# Shaping a minibinder against a KH domain of FUBP1

Human far upstream element-binding protein 1 (FUBP1) recognizes single-stranded nucleic acids through its KH domains, one of which was the target here. The site spanned a helical surface, a glycine-rich loop, and a strand with the long loop that follows it.

Target sequence: NAVQEIMIPASKAGLVIGKGGETIKQLQERAGVKMVMIQDGPQNTGADKPLRITGDPYKVQQAKEMV

Starting binder, 82 residues: SLLNELKEIVRKKKNEPGEWDAEIMAETEREVRLKILKYFGLDIEKYFNKDSPIYDIMFDIYMELLFGNNDEEIEELLKELQ

Here is the predicted structure of the unmutated complex.
């Protein structure tokens, strides 16, 4: 498997996750990857958050384009 | 306080600090929503899983609890539910 991280603006984290986690769940299912949002310690709302994507290298690349 | 209780819900959910998978985030959001609805005496069956302005406010509170650090913003959002 490949592991890649992309940086998500904090202002867009809600859009990526979606209410009840439904958007991120659909992204995982449609792309066939695992996604984990990384948040360490306090951050201001302008700080980017890593989204860690794990899976088959081709699927991970496709998932990055869907986000 | 309600704010402190909500922060504790979020703090307790991490198996590994800083890593939020979709399942953990969804479970935590449901606990936050339930705590808020119970605190204000709002109809759980009506508001827990249905799109509404109240659900939108609860989601914004949850995003601040996870990724923000602005207690004043969370308190303002809680006032909108009164």
């Amino acid at each position: 498997n490949a592991v890649q991280e992309i940086m998500i603006p904090a202002s867009k984290a809600g859009l990526v996750i979606g209410k009840g986690g439904e958007t991120i769940k659909q992204l995982q299912e449609r792309a066939g990857v695992k996604m984990v949002m990384i948040q360490d310690g306090p951050q201001n709302t302008g700080a980017d958050k890593p989204l860690r994507i794990t899976g088959d290298p081709y699927k991970v690349q496709q998932a990055k384009e869907m986000v | 306080s309600l704010l402190n209780e909500l922060k504790e819900i979020v703090r307790k959910k991490k198996n590994e600090p800083g890593e939020w998978d979709a399942e953990i985030m969804a479970e935590t959001e449901r606990e936050v929503r339930l705590k808020i609805l119970k605190y204000f005496g709002l109809d759980i069956e009506k508001y827990f899983n249905k799109d509404s302005p109240i659900y939108d406010i609860m989601f914004d509170i949850y995003m601040e609890l996870l990724f923000g650090n602005n207690d004043e913003e969370i308190e303002e959002l809680l006032k909108e539910l009164q």

At the start, binder loop residues Gly18 to Asp21 lay along the target's strand. Helix 2 of the binder brought Met25 and Glu29 to the interface, while helix 4 supplied Phe59, Met63 and Phe67.

All structures and outcomes here came from computation, not measurement. Each variant was compared with the parent sequence, meaning the best design up to that point.

## The rim and the glycine-rich loop

The binder was first changed by p.Tyr47Asp + p.Asn69Gly, and predicted binding improved. Binder position 47, in helix 3, had no lasting target contact in either form. Loop residue 69 went from grazing target Gln43 to grazing Asn44, Thr45 and Gly46, while binder Met25 traded target Ile24 for Met37. A flexible glycine may have let the binder settle differently, but neither mutation was tested alone. Both were carried forward.

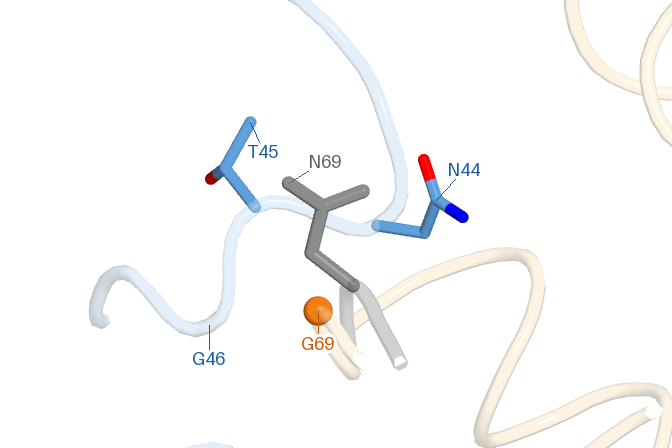
The p.Asn69Gly site by target Asn44, Thr45 and Gly46, with the old binder laid onto the new pose (old side chain gray, new orange, target residues blue). Each close-up shows one of several predicted models, with close polar atoms joined by dashes; the text goes by what most predictions agree on, which may be fewer bonds.

The p.Glu29Asp mutation yielded a binder predicted to grip less firmly than the parent sequence, and it was dropped. Both side chains hydrogen-bonded to the backbone of target Gly20, but binder Ala26 lost its packing there. Aspartate is one carbon shorter, so keeping the bond may have pulled helix 2 out of position.

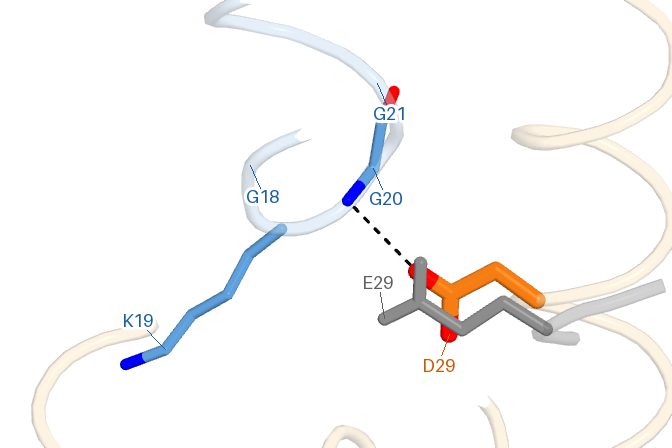
The p.Glu29Asp site beside target Gly18, Lys19, Gly20 and Gly21.

## Around the strand and its neighboring loops

The p.Asp21Met + p.Gly68Asp variant was expected to bind far more weakly and was discarded. In the parent's loops, Asp21 formed a salt bridge with target Lys34, and Gly68 made a backbone hydrogen bond with target Thr45. The variant could not be placed reliably on the target, so its contacts offered no way to assign blame.

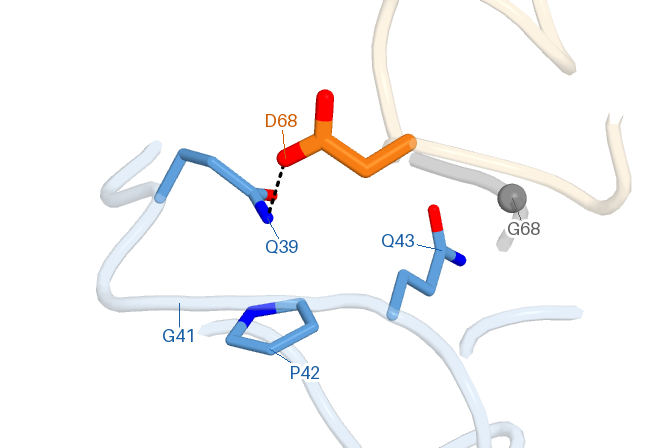
The p.Gly68Asp site, with the old binder laid onto the new pose, and target Gln39, Gly41, Pro42 and Gln43.

With p.Arg11Glu + p.Glu29Asp in place, modelled engagement was far worse, and the parent stayed. No trustworthy pose emerged. Binder Arg11, in helix 1, had only brushed target Gln43. Since p.Glu29Asp alone had cost less, the charge reversal at position 11 probably added to the damage.

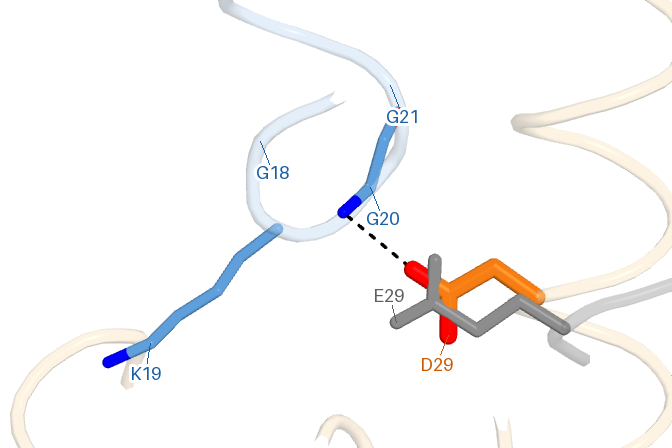
The p.Glu29Asp site in this double variant, with target Gly18 through Gly21.

Next came p.Gly18Pro + p.Lys35Val, and a slight enhancement of predicted binding followed. Binder Pro18 kept the backbone hydrogen bond to target Gln39 and added packing against Asp40. Position 35, in the binder's helix 2, made no steady contact before or after. Proline may have stiffened the loop in a useful shape, though its effect was not isolated. The pair entered the parent sequence.

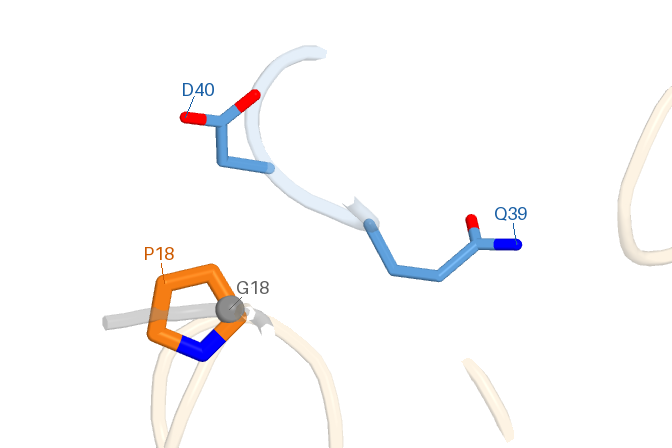
The p.Gly18Pro site with target Gln39 and Asp40.

The p.Trp20Lys mutation gave a binder with a far weaker computed grip, and it was rejected. Binder Trp20 had paired its backbone with target Met37 and rested against Gln39; with lysine, no dependable pose was found. Lysine can make the same backbone bond, which suggested that the large aromatic ring mattered, either for packing or for supporting the loop.

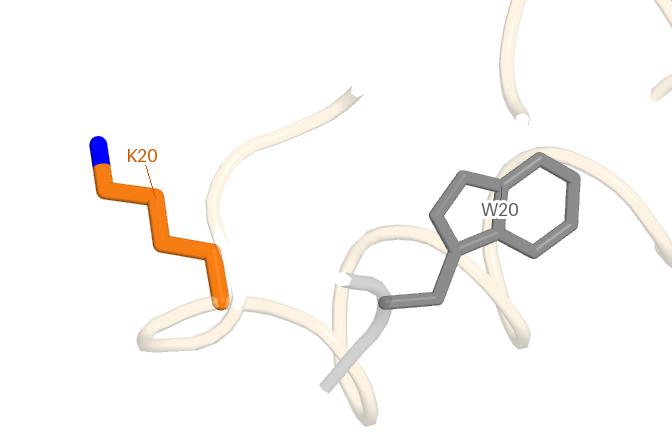
The p.Trp20Lys site, with the old binder laid onto the new pose and no target residue near enough to draw.

The p.Asp71Thr variant was predicted to bind on par with the parent and was not kept. Asp71, in binder helix 5, had hydrogen-bonded to target Asn44, whereas threonine found no regular partner. The backbones of binder Leu65, Leu66 and Gly69 bonded to Asn44 instead, perhaps compensating.

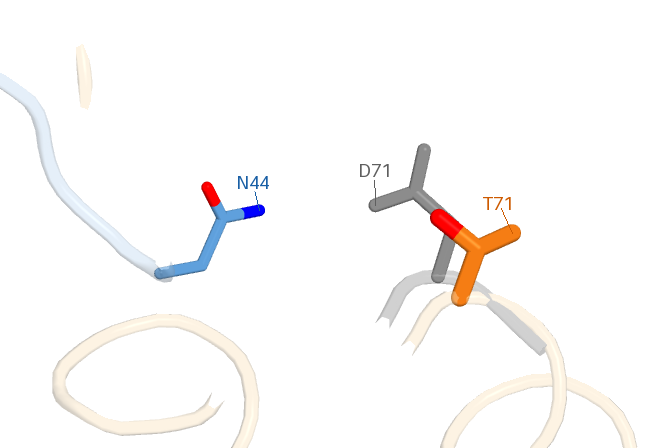
The p.Asp71Thr site with target Asn44.

## The loops on either side of the site

With p.Glu29Gln in place, the modelled binder engaged the target about as well as the parent, which was retained. Glutamine kept the bond to target Gly20, added one to the backbone of target Gly18, and lay against Lys19. Elsewhere, binder Pro18 and Glu19 lost some packing. Taken with the aspartate result, this suggested that reach mattered more than charge at position 29.

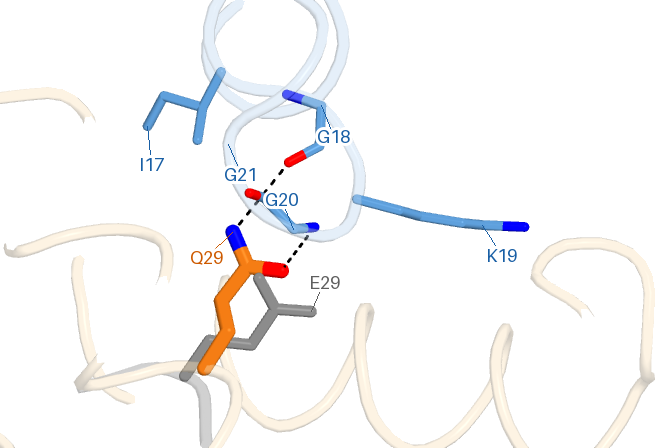
The p.Glu29Gln site with target Ile17 through Gly21.

The binder was then altered by p.Arg11Ser + p.Pro18Gln, which impaired predicted binding and was set aside. Ser11 gave up the faint contact with target Gln43. Gln18 preserved the backbone bond to target Gln39 but no longer leaned on Asp40. That fitted a role for proline's ring, although the serine could also have contributed.

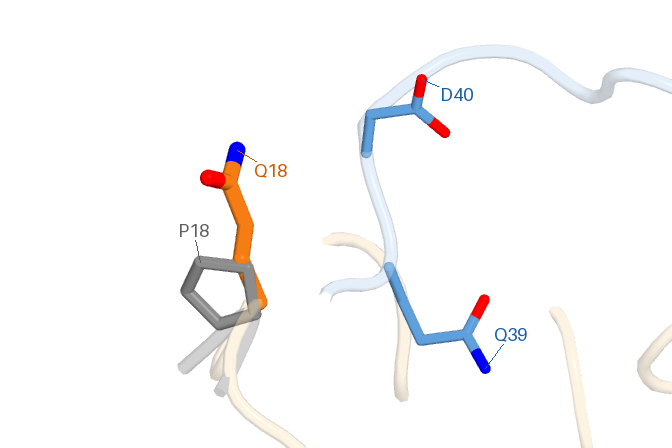
The p.Pro18Gln site with target Gln39 and Asp40.

Combining p.Asn49Glu + p.Phe59Arg produced a binder predicted to hold the target far less firmly, so neither was kept. Binder loop position 49 had no stable contact either way. Phe59 had covered target Gly14, Gly18 and Lys19; arginine stayed against Lys19 but hydrogen-bonded to the glycine backbones. Meanwhile, binder Glu29 lost its bond to target Gly20, and binder Met63 left target Ala13 and Ile17. Accommodating a long, charged side chain may have disrupted its neighbors, though arginine was not tested alone.

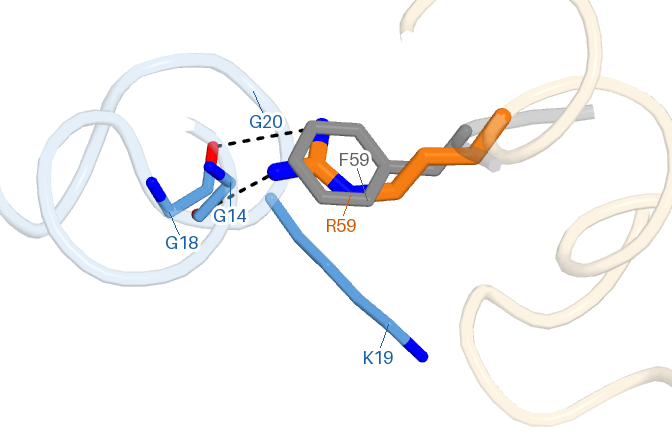
The p.Phe59Arg site with target Gly14, Gly18, Lys19 and Gly20.

## The hydrophobic patch and the adjoining strand

The p.Met25Phe variant was expected to bind more strongly, and it became the parent sequence. Like methionine, binder Phe25 sat against target Ile17 and Met37. With the partners unchanged, the likely explanation was fit: a broad, rigid ring can cover a nonpolar patch while giving up less freedom than a flexible chain.

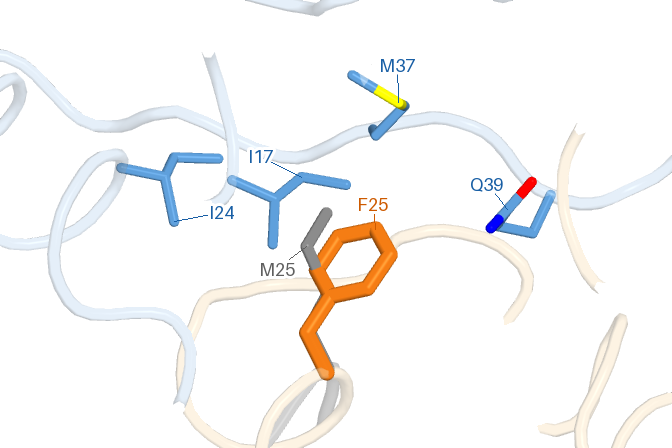
The p.Met25Phe site with target Ile17, Ile24, Met37 and Gln39.

With p.Phe25Tyr + p.Gly69Thr in place, computed engagement roughly matched the parent's, and the pair was not adopted. Tyr25 retained the packing on target Ile17 and Met37 and added a hydrogen bond to Gln39, while Thr69 only skimmed the target's long loop. Binder Lys14 lost its bond to target Gly41 and approached the like-charged target Lys49, possibly offsetting any gain.

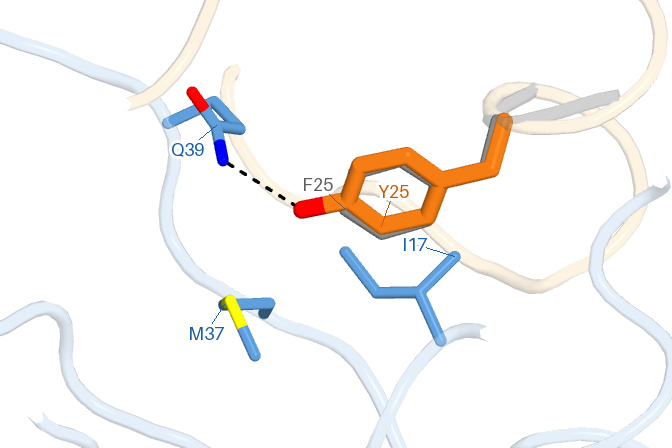
The p.Phe25Tyr site with target Ile17, Met37 and Gln39.

The binder next received p.Pro18Ile + p.Glu19Trp; predicted binding weakened, and the parent stood. Ile18 kept proline's contacts. Trp19 spread beyond target Val36 and Ile38 onto Met37, Pro50 and Arg52, but gave up glutamate's salt bridge to Arg52. The wider packing apparently did not repay the loss of that charge pair, of proline's rigidity, or of both.

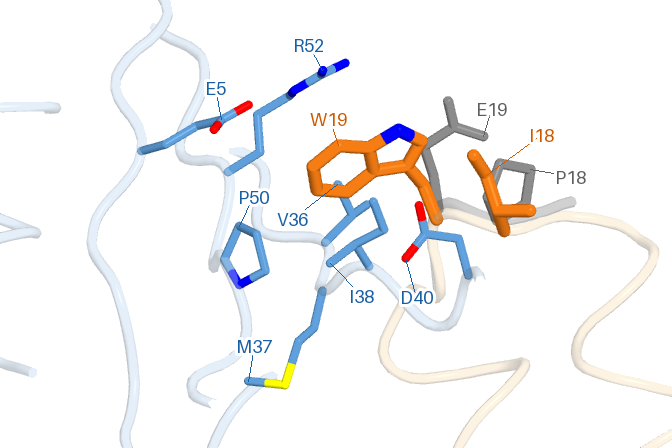
The p.Pro18Ile + p.Glu19Trp sites with target residues including Val36, Ile38, Asp40 and Arg52.

## Helix 4 and the interface edges

Introducing p.Phe59Ser + p.Gly69Gln yielded a predicted grip about as firm as the parent's, and neither was carried forward. Ser59 touched target Lys19 but no longer covered Gly14 and Gly18. Gln69 hydrogen-bonded to the backbones of target Asn44 and Thr45, where glycine had hardly made contact. A gain at one position may have balanced a loss at the other.

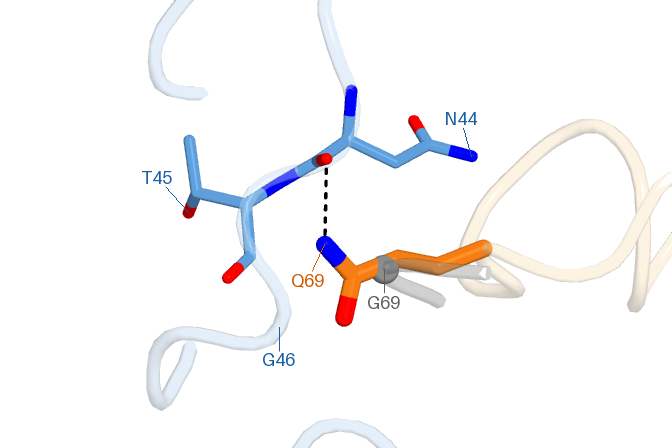
The p.Gly69Gln site with target Asn44, Thr45 and Gly46.

The p.Phe59Asn + p.Gly69Asn variant was expected to bind about as well as the parent, which remained in place. Asn59 merely grazed target Lys19, while Asn69 settled against target Asn44. Compensation was again possible, but the ring at position 59 may simply have been dispensable when its replacement was small and neutral.

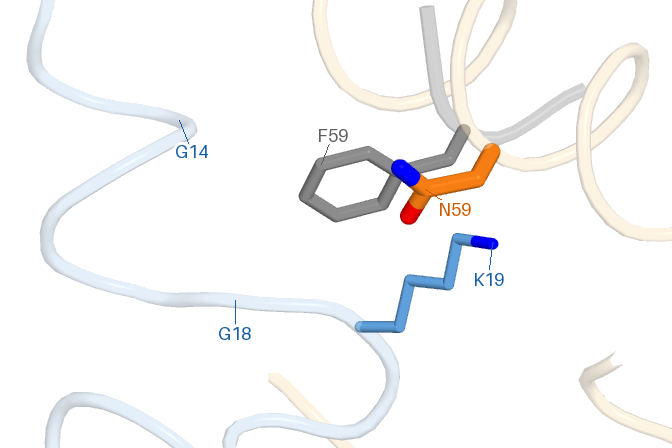
The p.Phe59Asn site with target Gly14, Gly18 and Lys19.

With p.Arg11Asn + p.Asp21Thr in place, predicted engagement was about the same, and the parent was retained. Binder position 11 had no persistent contact in either form. Thr21 lost the salt bridge to target Lys34 and only brushed Met35 and Val36, while new hydrogen bonds formed elsewhere to target Asn44. The bridge thus seemed replaceable, hinting that its loss alone did not explain the p.Asp21Met + p.Gly68Asp result.

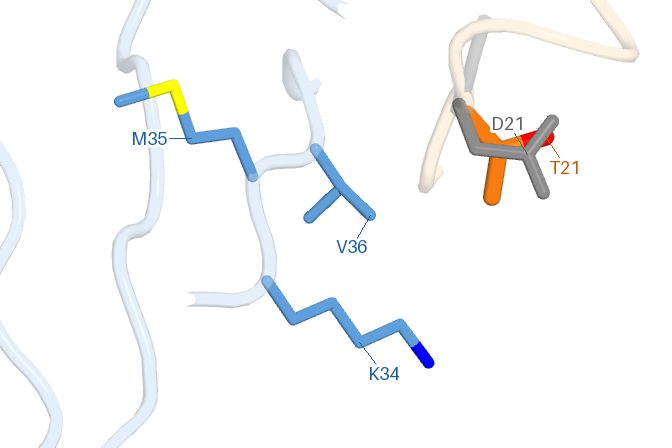
The p.Asp21Thr site with target Lys34, Met35 and Val36.

## The whole interface

The best design was the one completed by p.Met25Phe. It carried p.Gly18Pro + p.Met25Phe + p.Lys35Val + p.Tyr47Asp + p.Asn69Gly, had a confidently modelled interface, and was predicted to bind far better than the starting binder.

Final sequence: SLLNELKEIVRKKKNEPPEWDAEIFAETEREVRLVILKYFGLDIEKDFNKDSPIYDIMFDIYMELLFGGNDEEIEELLKELQ

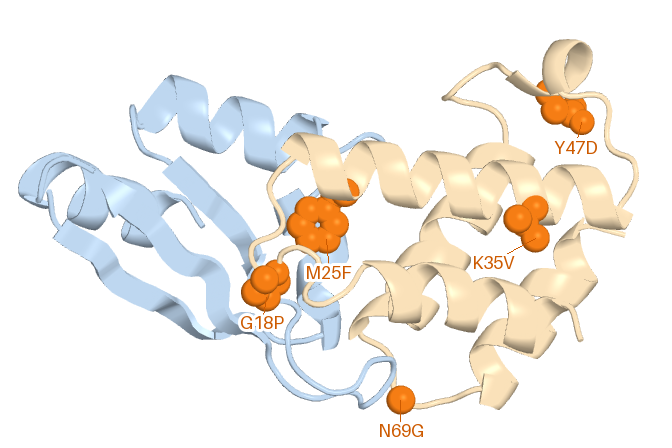
The final complex, with the target pale blue, the binder pale orange and side chains that differ from the start as orange spheres.

The predictions favored an aromatic ring at binder position 25 over target Ile17 and Met37, alongside the nonpolar binder residues Met63 and Phe67, which were never varied. Along the target's strand, they favored a backbone-paired binder loop with proline at 18, glutamate at 19 facing target Arg52, and tryptophan at 20, though only the tryptophan was probed alone. Binder position 29 was best served by glutamate or glutamine, long enough to reach target Gly20 comfortably. Position 69 accepted glycine or neutral polar residues, and position 59 accepted phenylalanine or, in paired mutations, small neutral ones.

The clearest things to avoid were lysine at binder position 20 and aspartate at 29. On less direct evidence, the predictions also argued against glutamate at 11, arginine at 59, and methionine at 21 combined with aspartate at 68.